Tuning a nanobody against a tetratricopeptide repeat protein

The starting design was a 122-residue nanobody, modelled against the helices of a tetratricopeptide repeat protein from Fischerella thermalis. All structures and binding effects here were computed, and nothing was measured.

The target sequence: MNRGIAYYRQGKYDLAIADYNQTLSINSKSVDAYINRGIAYRRQGKYKLAIADYHRAISFTNTTCHTAFYQNKSDHT

The starting nanobody, numbered sequentially along its chain: QVQLQESGGGLVQAGGSLRLSCAVSGSISNIYSMGWYRQAPGKQREFVASIFDDGKTIYRDSVKGRFTISRDNAKNTVYLQMNSLKPEDTAVYYCNALLTPSGPGGRNRFYWGQGTQVTVSS

Co-folded model of the target and the binder:
């Protein structure tokens, strides 16, 4: 992922995305990799792919901030 | 520490309008995107709209043409103008911001507001 960030800063977004994809193949729940890939997609003008990655990152967030809002009131618990 | 505060929710008749606001305060780095999500009782939180730091906007299909997201960079505030409201728009609306670091040692962080209730009566 650090190499992907360096590519992104050079404007080499396709190389950055390739490195983020490799990170995700190792850890499919990496919040930072989804966010960084989404940022690179947006710089390529791929806005739908960018927002999909942001939603993926949100789904895997394990922060305590507002996690109760993901838990619906399903009574099957 | 970063805080998001929503306002502008309330009760409105179907066909009416509301304007939501969300102000970001605290130790603000780069605000890469701001957006609105909503959650109705018994449903999953769903995307409504986002605005990026270059002004590009993305909307959920069901609100496109009725809702407008905008951003006031001087106030670090995002707005959601909601027109032609329908009972199915009834939900708690949550503001979200993605802050990114300026340097290589920082991490991306999502911030959420507490939510503001929007109720659309028939």
């Amino acid at each position: 992922m650090n190499r992907g960030i360096a590519y992104y800063r050079q404007g080499k977004y396709d190389l950055a995305i390739a490195d983020y994809n490799q990170t995700l193949s190792i850890n499919s729940k990496s919040v930072d990799a989804y966010i960084n890939r989404g940022i690179a997609y947006r710089r390529q003008g791929k806005y739908k792919l960018a927002i999909a990655d942001y939603h993926r990152a949100i789904s895997f967030t394990n922060t305590t901030c507002h996690t109760a809002f993901y838990q619906n009131k399903s009574d099957h618990t | 520490q970063v805080q998001l505060q929503e306002s502008g929710g309330g009760l409105v008749q179907a066909g009416g309008s509301l304007r939501l606001s969300c102000a970001v305060s605290g130790s603000i780095s780069n605000i890469y995107s701001m957006g609105w999500y909503r959650q109705a009782p018994g449903k999953q939180r769903e995307f409504v709209a986002s605005i990026f730091d270059d002004g590009k906007t993305i909307y959920r299909d069901s609100v496109k043409g009725r809702f407008t997201i905008s951003r006031d960079n001087a106030k670090n505030t995002v707005y959601l103008q909601m027109n032609s409201l329908k009972p199915e728009d009834t939900a708690v609306y949550y503001c979200n911001a993605l802050l990114t670091p300026s340097g290589p040692g920082g991490r991306n962080r999502f911030y959420w507001g507490q939510g503001t209730q929007v109720t659309v009566s028939s």

The binder's CDR1 placed Tyr32 against target Ile39 and Arg42. In CDR2, Asp53 and Asp54 formed salt bridges with that arginine, while Phe52, Lys56 and Ile58 gathered around target Tyr47. In CDR3, Leu98, Asn108 and Phe110 covered target Ile35, and Arg107 paired with target Asp32. Framework residues Tyr37 and Phe47 met target His55. Each round added mutations to the best design so far, the template.

In the first round, introducing Y32N+S50D+D53Q left predicted affinity about the same. Binder Asn32 gave up the tyrosine's contacts for a hydrogen bond to target Tyr54, and Asp50 settled against target Ile51. Gln53 reduced the salt bridge with target Arg42 to a hydrogen bond. Gains and losses may have cancelled, and the template stayed.

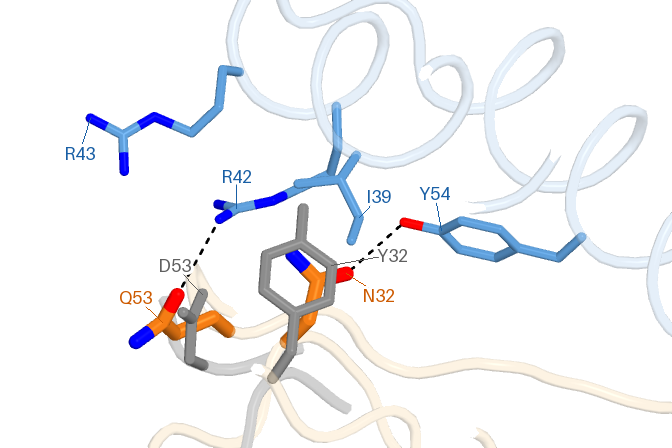
Y32N and D53Q near target Ile39, Arg42, Arg43 and Tyr54, with old side chains gray, new ones orange and target residues blue. Here and below, any dashes link polar atoms that lie close in one sampled model; the text goes by what most predictions agree on, which may be fewer bonds.

When K56L+I58F+R107G was introduced, predicted binding weakened. The variant had no reliable pose, so its contacts could not be read. The mutations altered both binder residues flanking target Tyr47 at positions 56 and 58, and removed the charge facing target Asp32. Any of these could have mattered.

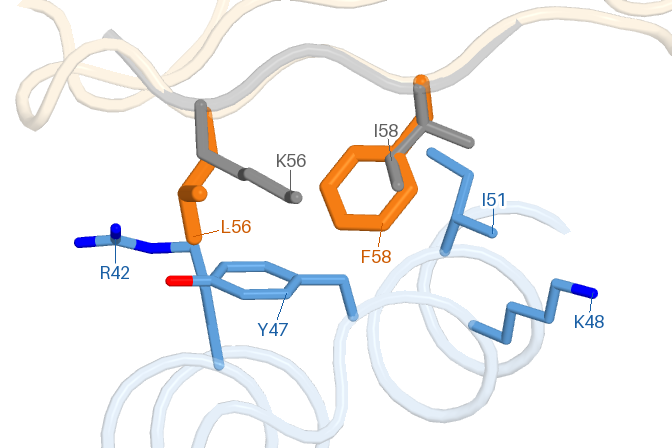
I58F and K56L laid onto the earlier pose, near target Arg42, Tyr47, Lys48 and Ile51.

The T100L variant showed poorer predicted binding. Binder Thr100 had only grazed target Ile39, and leucine packed against it properly. However, the pose shifted, and binder Tyr37 and Phe47 lost their hold on target His55. Extra bulk in CDR3 seems to have cost more across the interface than it gained locally.

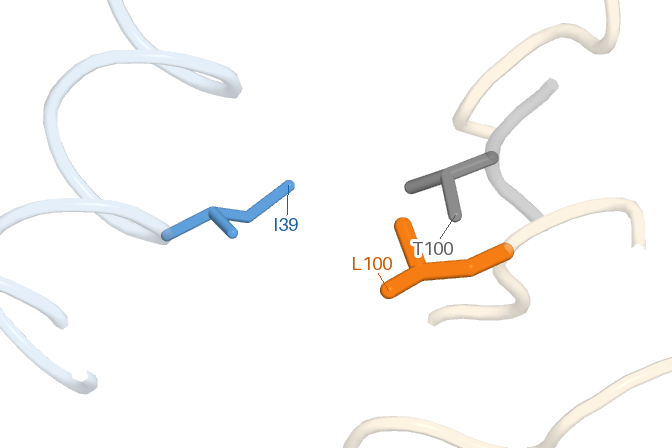
T100L beside target Ile39.

D53E was expected to leave binding essentially as it was. Glutamate is one carbon longer than aspartate but carries the same charge, and it kept the salt bridge to target Arg42. The template retained Asp53.

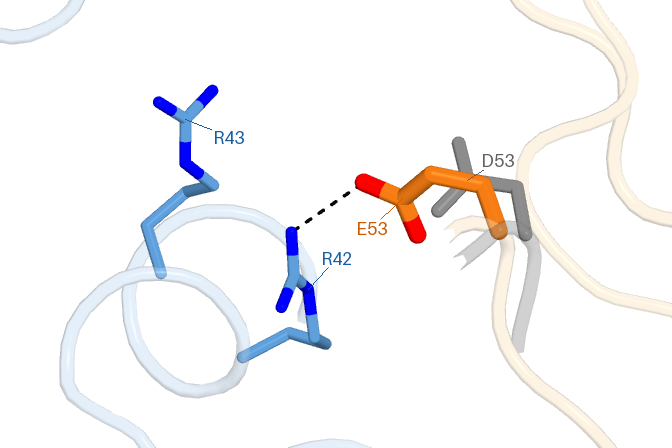
D53E near target Arg42 and Arg43.

Introducing F52L+N108L sharply decreased predicted affinity, and no dependable pose emerged. Binder Phe52 had touched target Arg42, Tyr47 and Tyr54 at once, a span leucine may struggle to cover. Binder Asn108 had donated or accepted a hydrogen bond at target Asn36, which a leucine side chain cannot do. The two effects could not be separated.

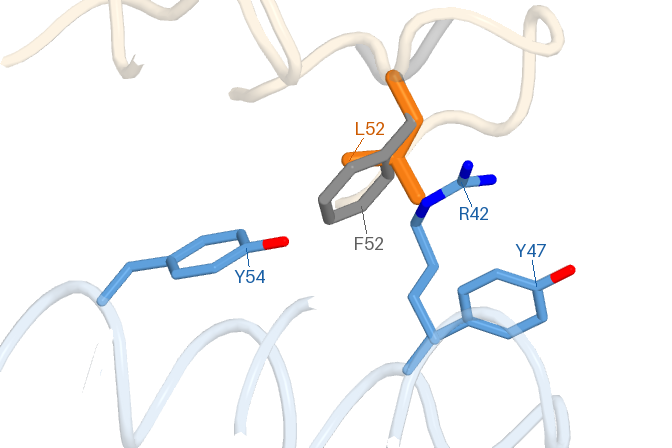
F52L laid onto the earlier pose, near target Arg42, Tyr47 and Tyr54.

With Y32L+I58M+L98H, modelled binding weakened. Binder Leu32 kept target Ile39 but lost Arg42, and His98 moved from target Ile35 toward Ile39. Met58 reached more of the target, adding Lys48 and Ile51. That apparently did not make up for the rest, as the shifted pose also broke binder Tyr37's hydrogen bond to target His55 and Arg107's salt bridge.

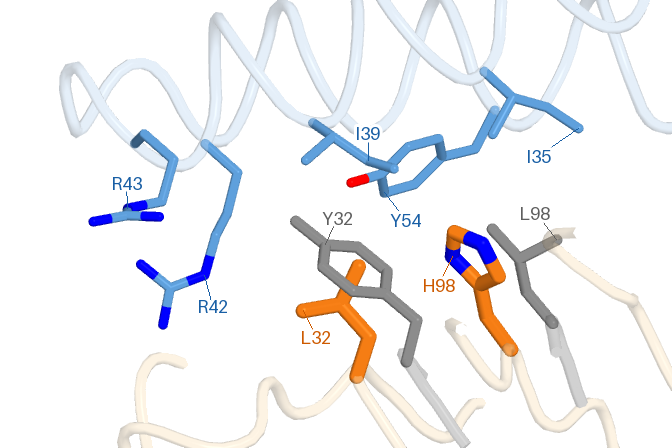
Y32L and L98H near target Ile35, Ile39, Arg42, Arg43 and Tyr54.

The S33I+K56Y variant showed better predicted binding. Binder Ser33 had made no lasting contact, whereas isoleucine packed against target Tyr54, and Tyr56 took over the lysine's contact with target Tyr47. Binder Phe52 left target Tyr54, but Asn96 gained a hydrogen bond to it. A new hydrophobic contact on that ring plausibly helped, though neither mutation was tested alone. This variant became the template.

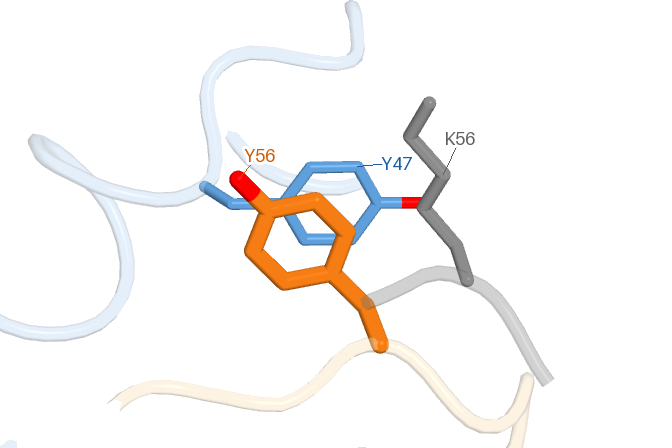
K56Y beside target Tyr47.

I33W+L98Y was expected to weaken binding greatly. Despite its size, binder Trp33 only brushed target Ile35 and Tyr54. Tyr98 traded target Tyr54 for Ile39, and the hydrogen bond from binder Asn96 disappeared. Two large rings probably did not fit where the aliphatic side chains had sat.

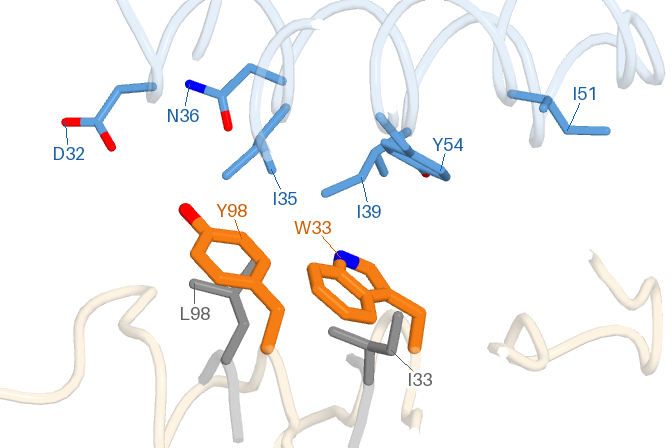
L98Y and I33W near target Asp32, Ile35, Asn36, Ile39, Ile51 and Tyr54.

Introducing D54R+F110Y decreased predicted affinity. Binder Asp54 had held a salt bridge to target Arg42 and a hydrogen bond to target Tyr47. Arginine made neither, as might be expected of a positive charge facing another. Binder Phe110 had lain across target Ile35, Tyr54, Ala57, Ile58 and Thr61, but Tyr110 kept only Ile35, perhaps because its hydroxyl suited that largely nonpolar patch poorly.

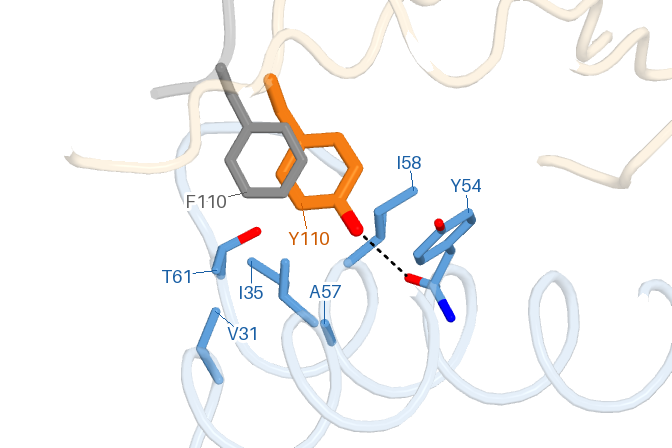
F110Y near target Val31, Ile35, Tyr54, Ala57, Ile58 and Thr61.

When F52S+D54K+T100W went into the template, predicted binding fell steeply. Binder Ser52 lost the ring's packing against target Arg42, Tyr47 and Ala50, and Lys54 put a like charge beside Arg42. Trp100 reached target Ile39 and Arg42, but binder Tyr37 came away from target His55, echoing the earlier leucine at position 100.

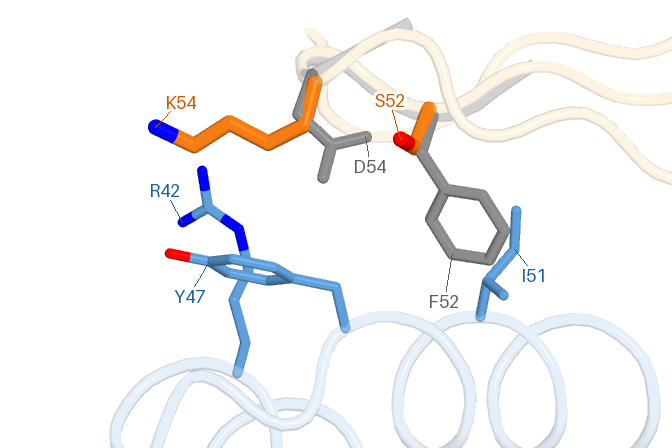
D54K and F52S near target Arg42, Tyr47 and Ile51, with the old binder laid onto the new pose.

The Y32F+D54W+N108I variant showed much poorer predicted binding. Binder Phe32 kept the tyrosine's packing, while Trp54 lay against target Arg42, Tyr47 and Ile51 without the aspartate's salt bridge or hydrogen bond. Ile108 lost the hydrogen bond to target Asn36, and the framework contacts with target His55 went too. Added hydrophobic surface seemed a poor exchange for these interactions.

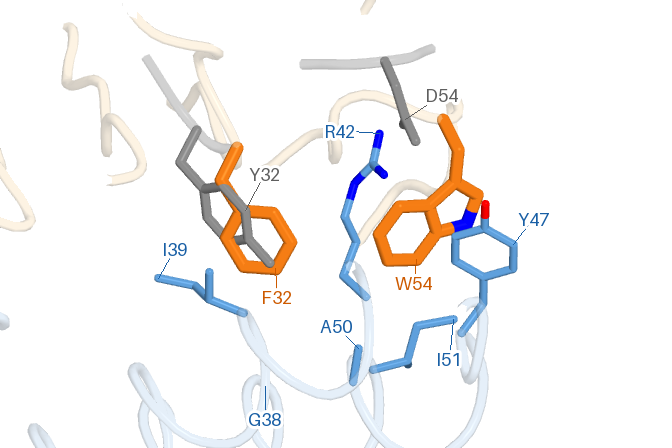
D54W and Y32F near target Gly38, Ile39, Arg42, Tyr47, Ala50 and Ile51.

Y32F+Y56L+L98V was expected to weaken binding severely. Binder Phe32 and Leu56 each touched more of the target, but the shorter Val98 lost target Tyr54 and scarcely reached Ile35. In the shifted pose, binder Phe52 left target Tyr47 and Asp54 lost its hydrogen bond to it. Looser packing at both sites may explain the drop.

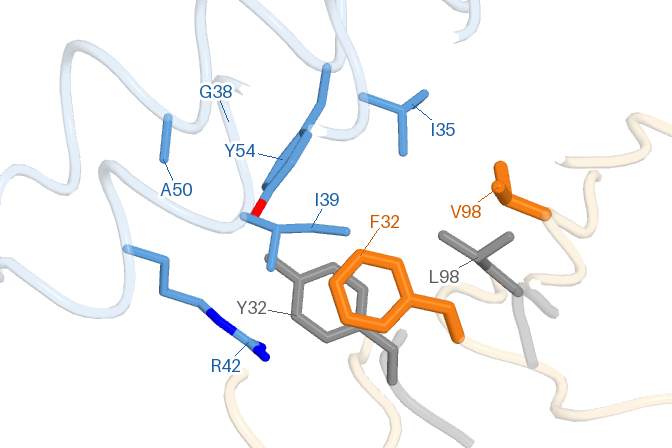
Y32F and L98V near target Ile35, Gly38, Ile39, Arg42, Ala50 and Tyr54.

Introducing D53Y+L98F greatly decreased predicted affinity. Binder Tyr53 replaced the salt bridge to target Arg42 with packing and a hydrogen bond, and Phe98 touched target Ile35 and Tyr54 as leucine had. The contacts hardly explain so large a loss, especially since an earlier variant had tolerated a neutral residue at position 53. Crowding by the new rings was one possibility.

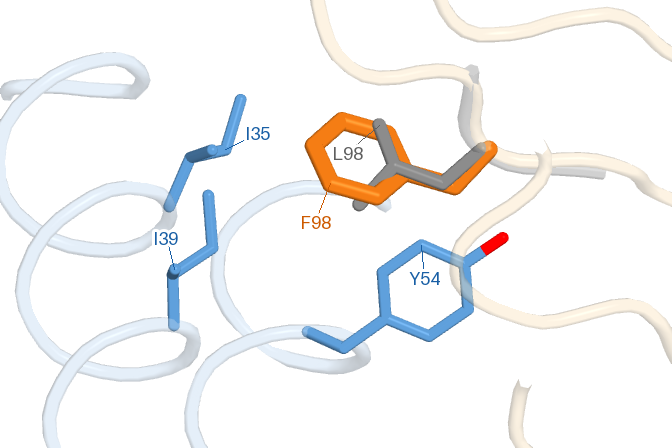
L98F near target Ile35, Ile39 and Tyr54, with the old binder laid onto the new pose.

When Y32N was introduced alone, predicted binding improved. As in the first round, binder Asn32 left target Ile39 and Arg42 and hydrogen-bonded to target Tyr54, while binder Asn96 now lost its own bond to that residue. Binder Phe47 gained target Ile51, and Thr100 gained target Ile39. The smaller side chain may have let the nanobody seat better. Earlier, its benefit could have been masked by its partners or depended on the newer background. Y32N joined the template.

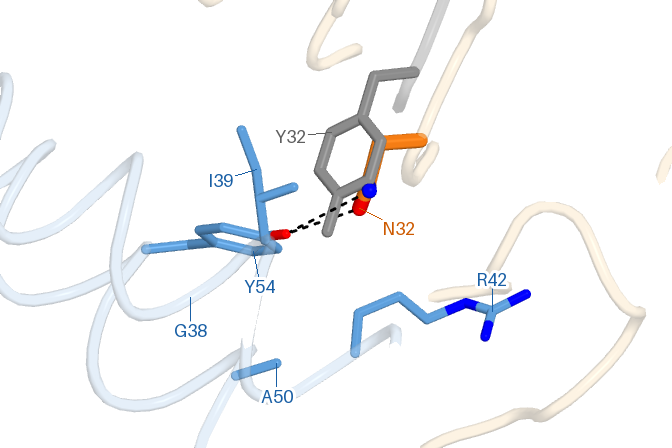
Y32N near target Gly38, Ile39, Arg42, Ala50 and Tyr54.

The Y56A variant showed about the same predicted binding. Even alanine still touched target Tyr47, suggesting that the binder's ring at position 56 added little. That hinted at S33I as the more useful half of the earlier pair. The template kept Tyr56.

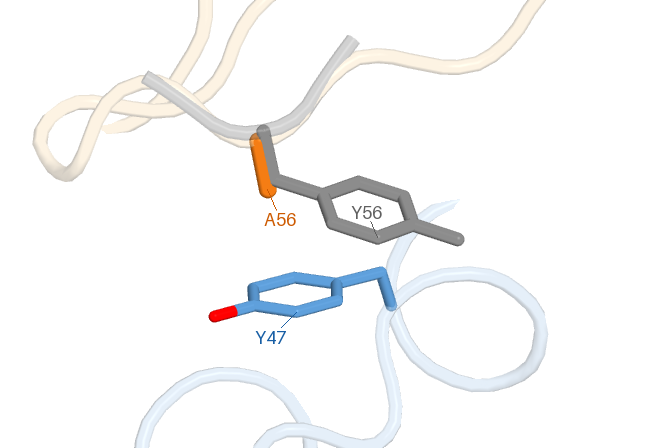
Y56A beside target Tyr47.

Y56E+G106S+N108P was expected to improve binding. Binder Glu56 stayed against target Tyr47, and Ser106, like the glycine before it, made no lasting contact. Asn108 had by now been touching only target Ile39, while Pro108 covered both Ile35 and Ile39. Binder Asn32 exchanged its hydrogen bond for packing on target Ile39, so that bond seemed dispensable. Proline may have stiffened CDR3 while adding nonpolar contact, but the credit could not be divided. All three mutations were kept.

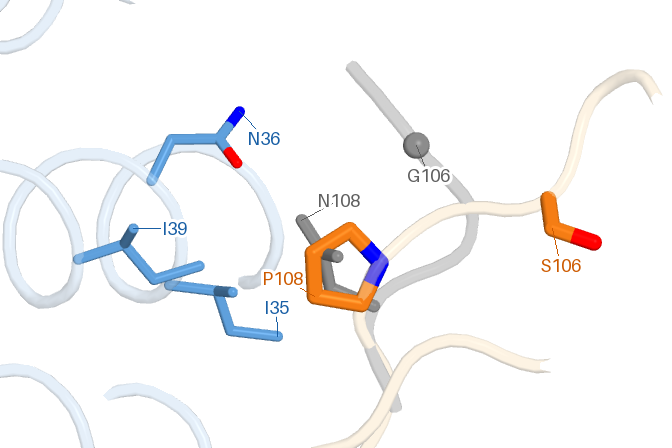
N108P and G106S near target Ile35, Asn36 and Ile39.

That variant was the best overall, differing from the start by Y32N+S33I+K56E+G106S+N108P. It had a confidently modelled interface and far better predicted binding than the starting design.

The final sequence: QVQLQESGGGLVQAGGSLRLSCAVSGSISNINIMGWYRQAPGKQREFVASIFDDGETIYRDSVKGRFTISRDNAKNTVYLQMNSLKPEDTAVYYCNALLTPSGPGSRPRFYWGQGTQVTVSS

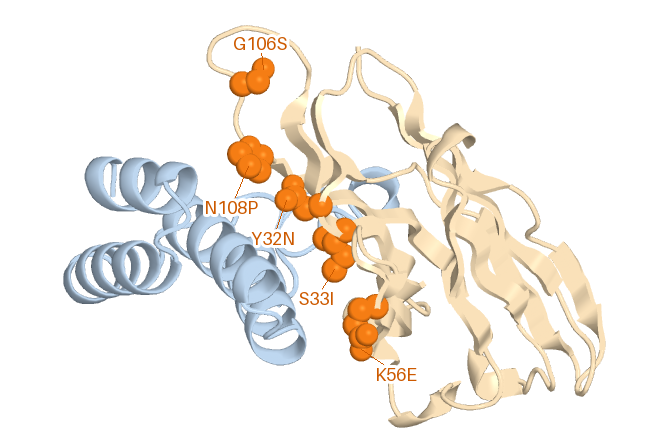
The final complex, with the target pale blue, the binder pale orange and side chains that differ from the start as orange spheres.

The predictions favor a binder that meets target Arg42 with acidic side chains, Asp or Glu at position 53 and Asp at 54, backed by Phe52 against target Tyr47. Over target Ile35, Ile39 and Tyr54, they favor well-fitted nonpolar residues: binder Ile33, Leu98, Pro108 and Phe110. Asparagine suited binder position 32 better than tyrosine, while position 56 accepted very different side chains. The final model also kept binder Tyr37 and Phe47 on target His55, and Arg107 on target Asp32.

The predictions argue against positive charge near target Arg42, shrinking binder Phe52, replacing Leu98, and adding bulk at position 100 that pulls the framework off target His55. Most of those warnings came from combined mutations, so they are firmer as a pattern than as verdicts on single residues.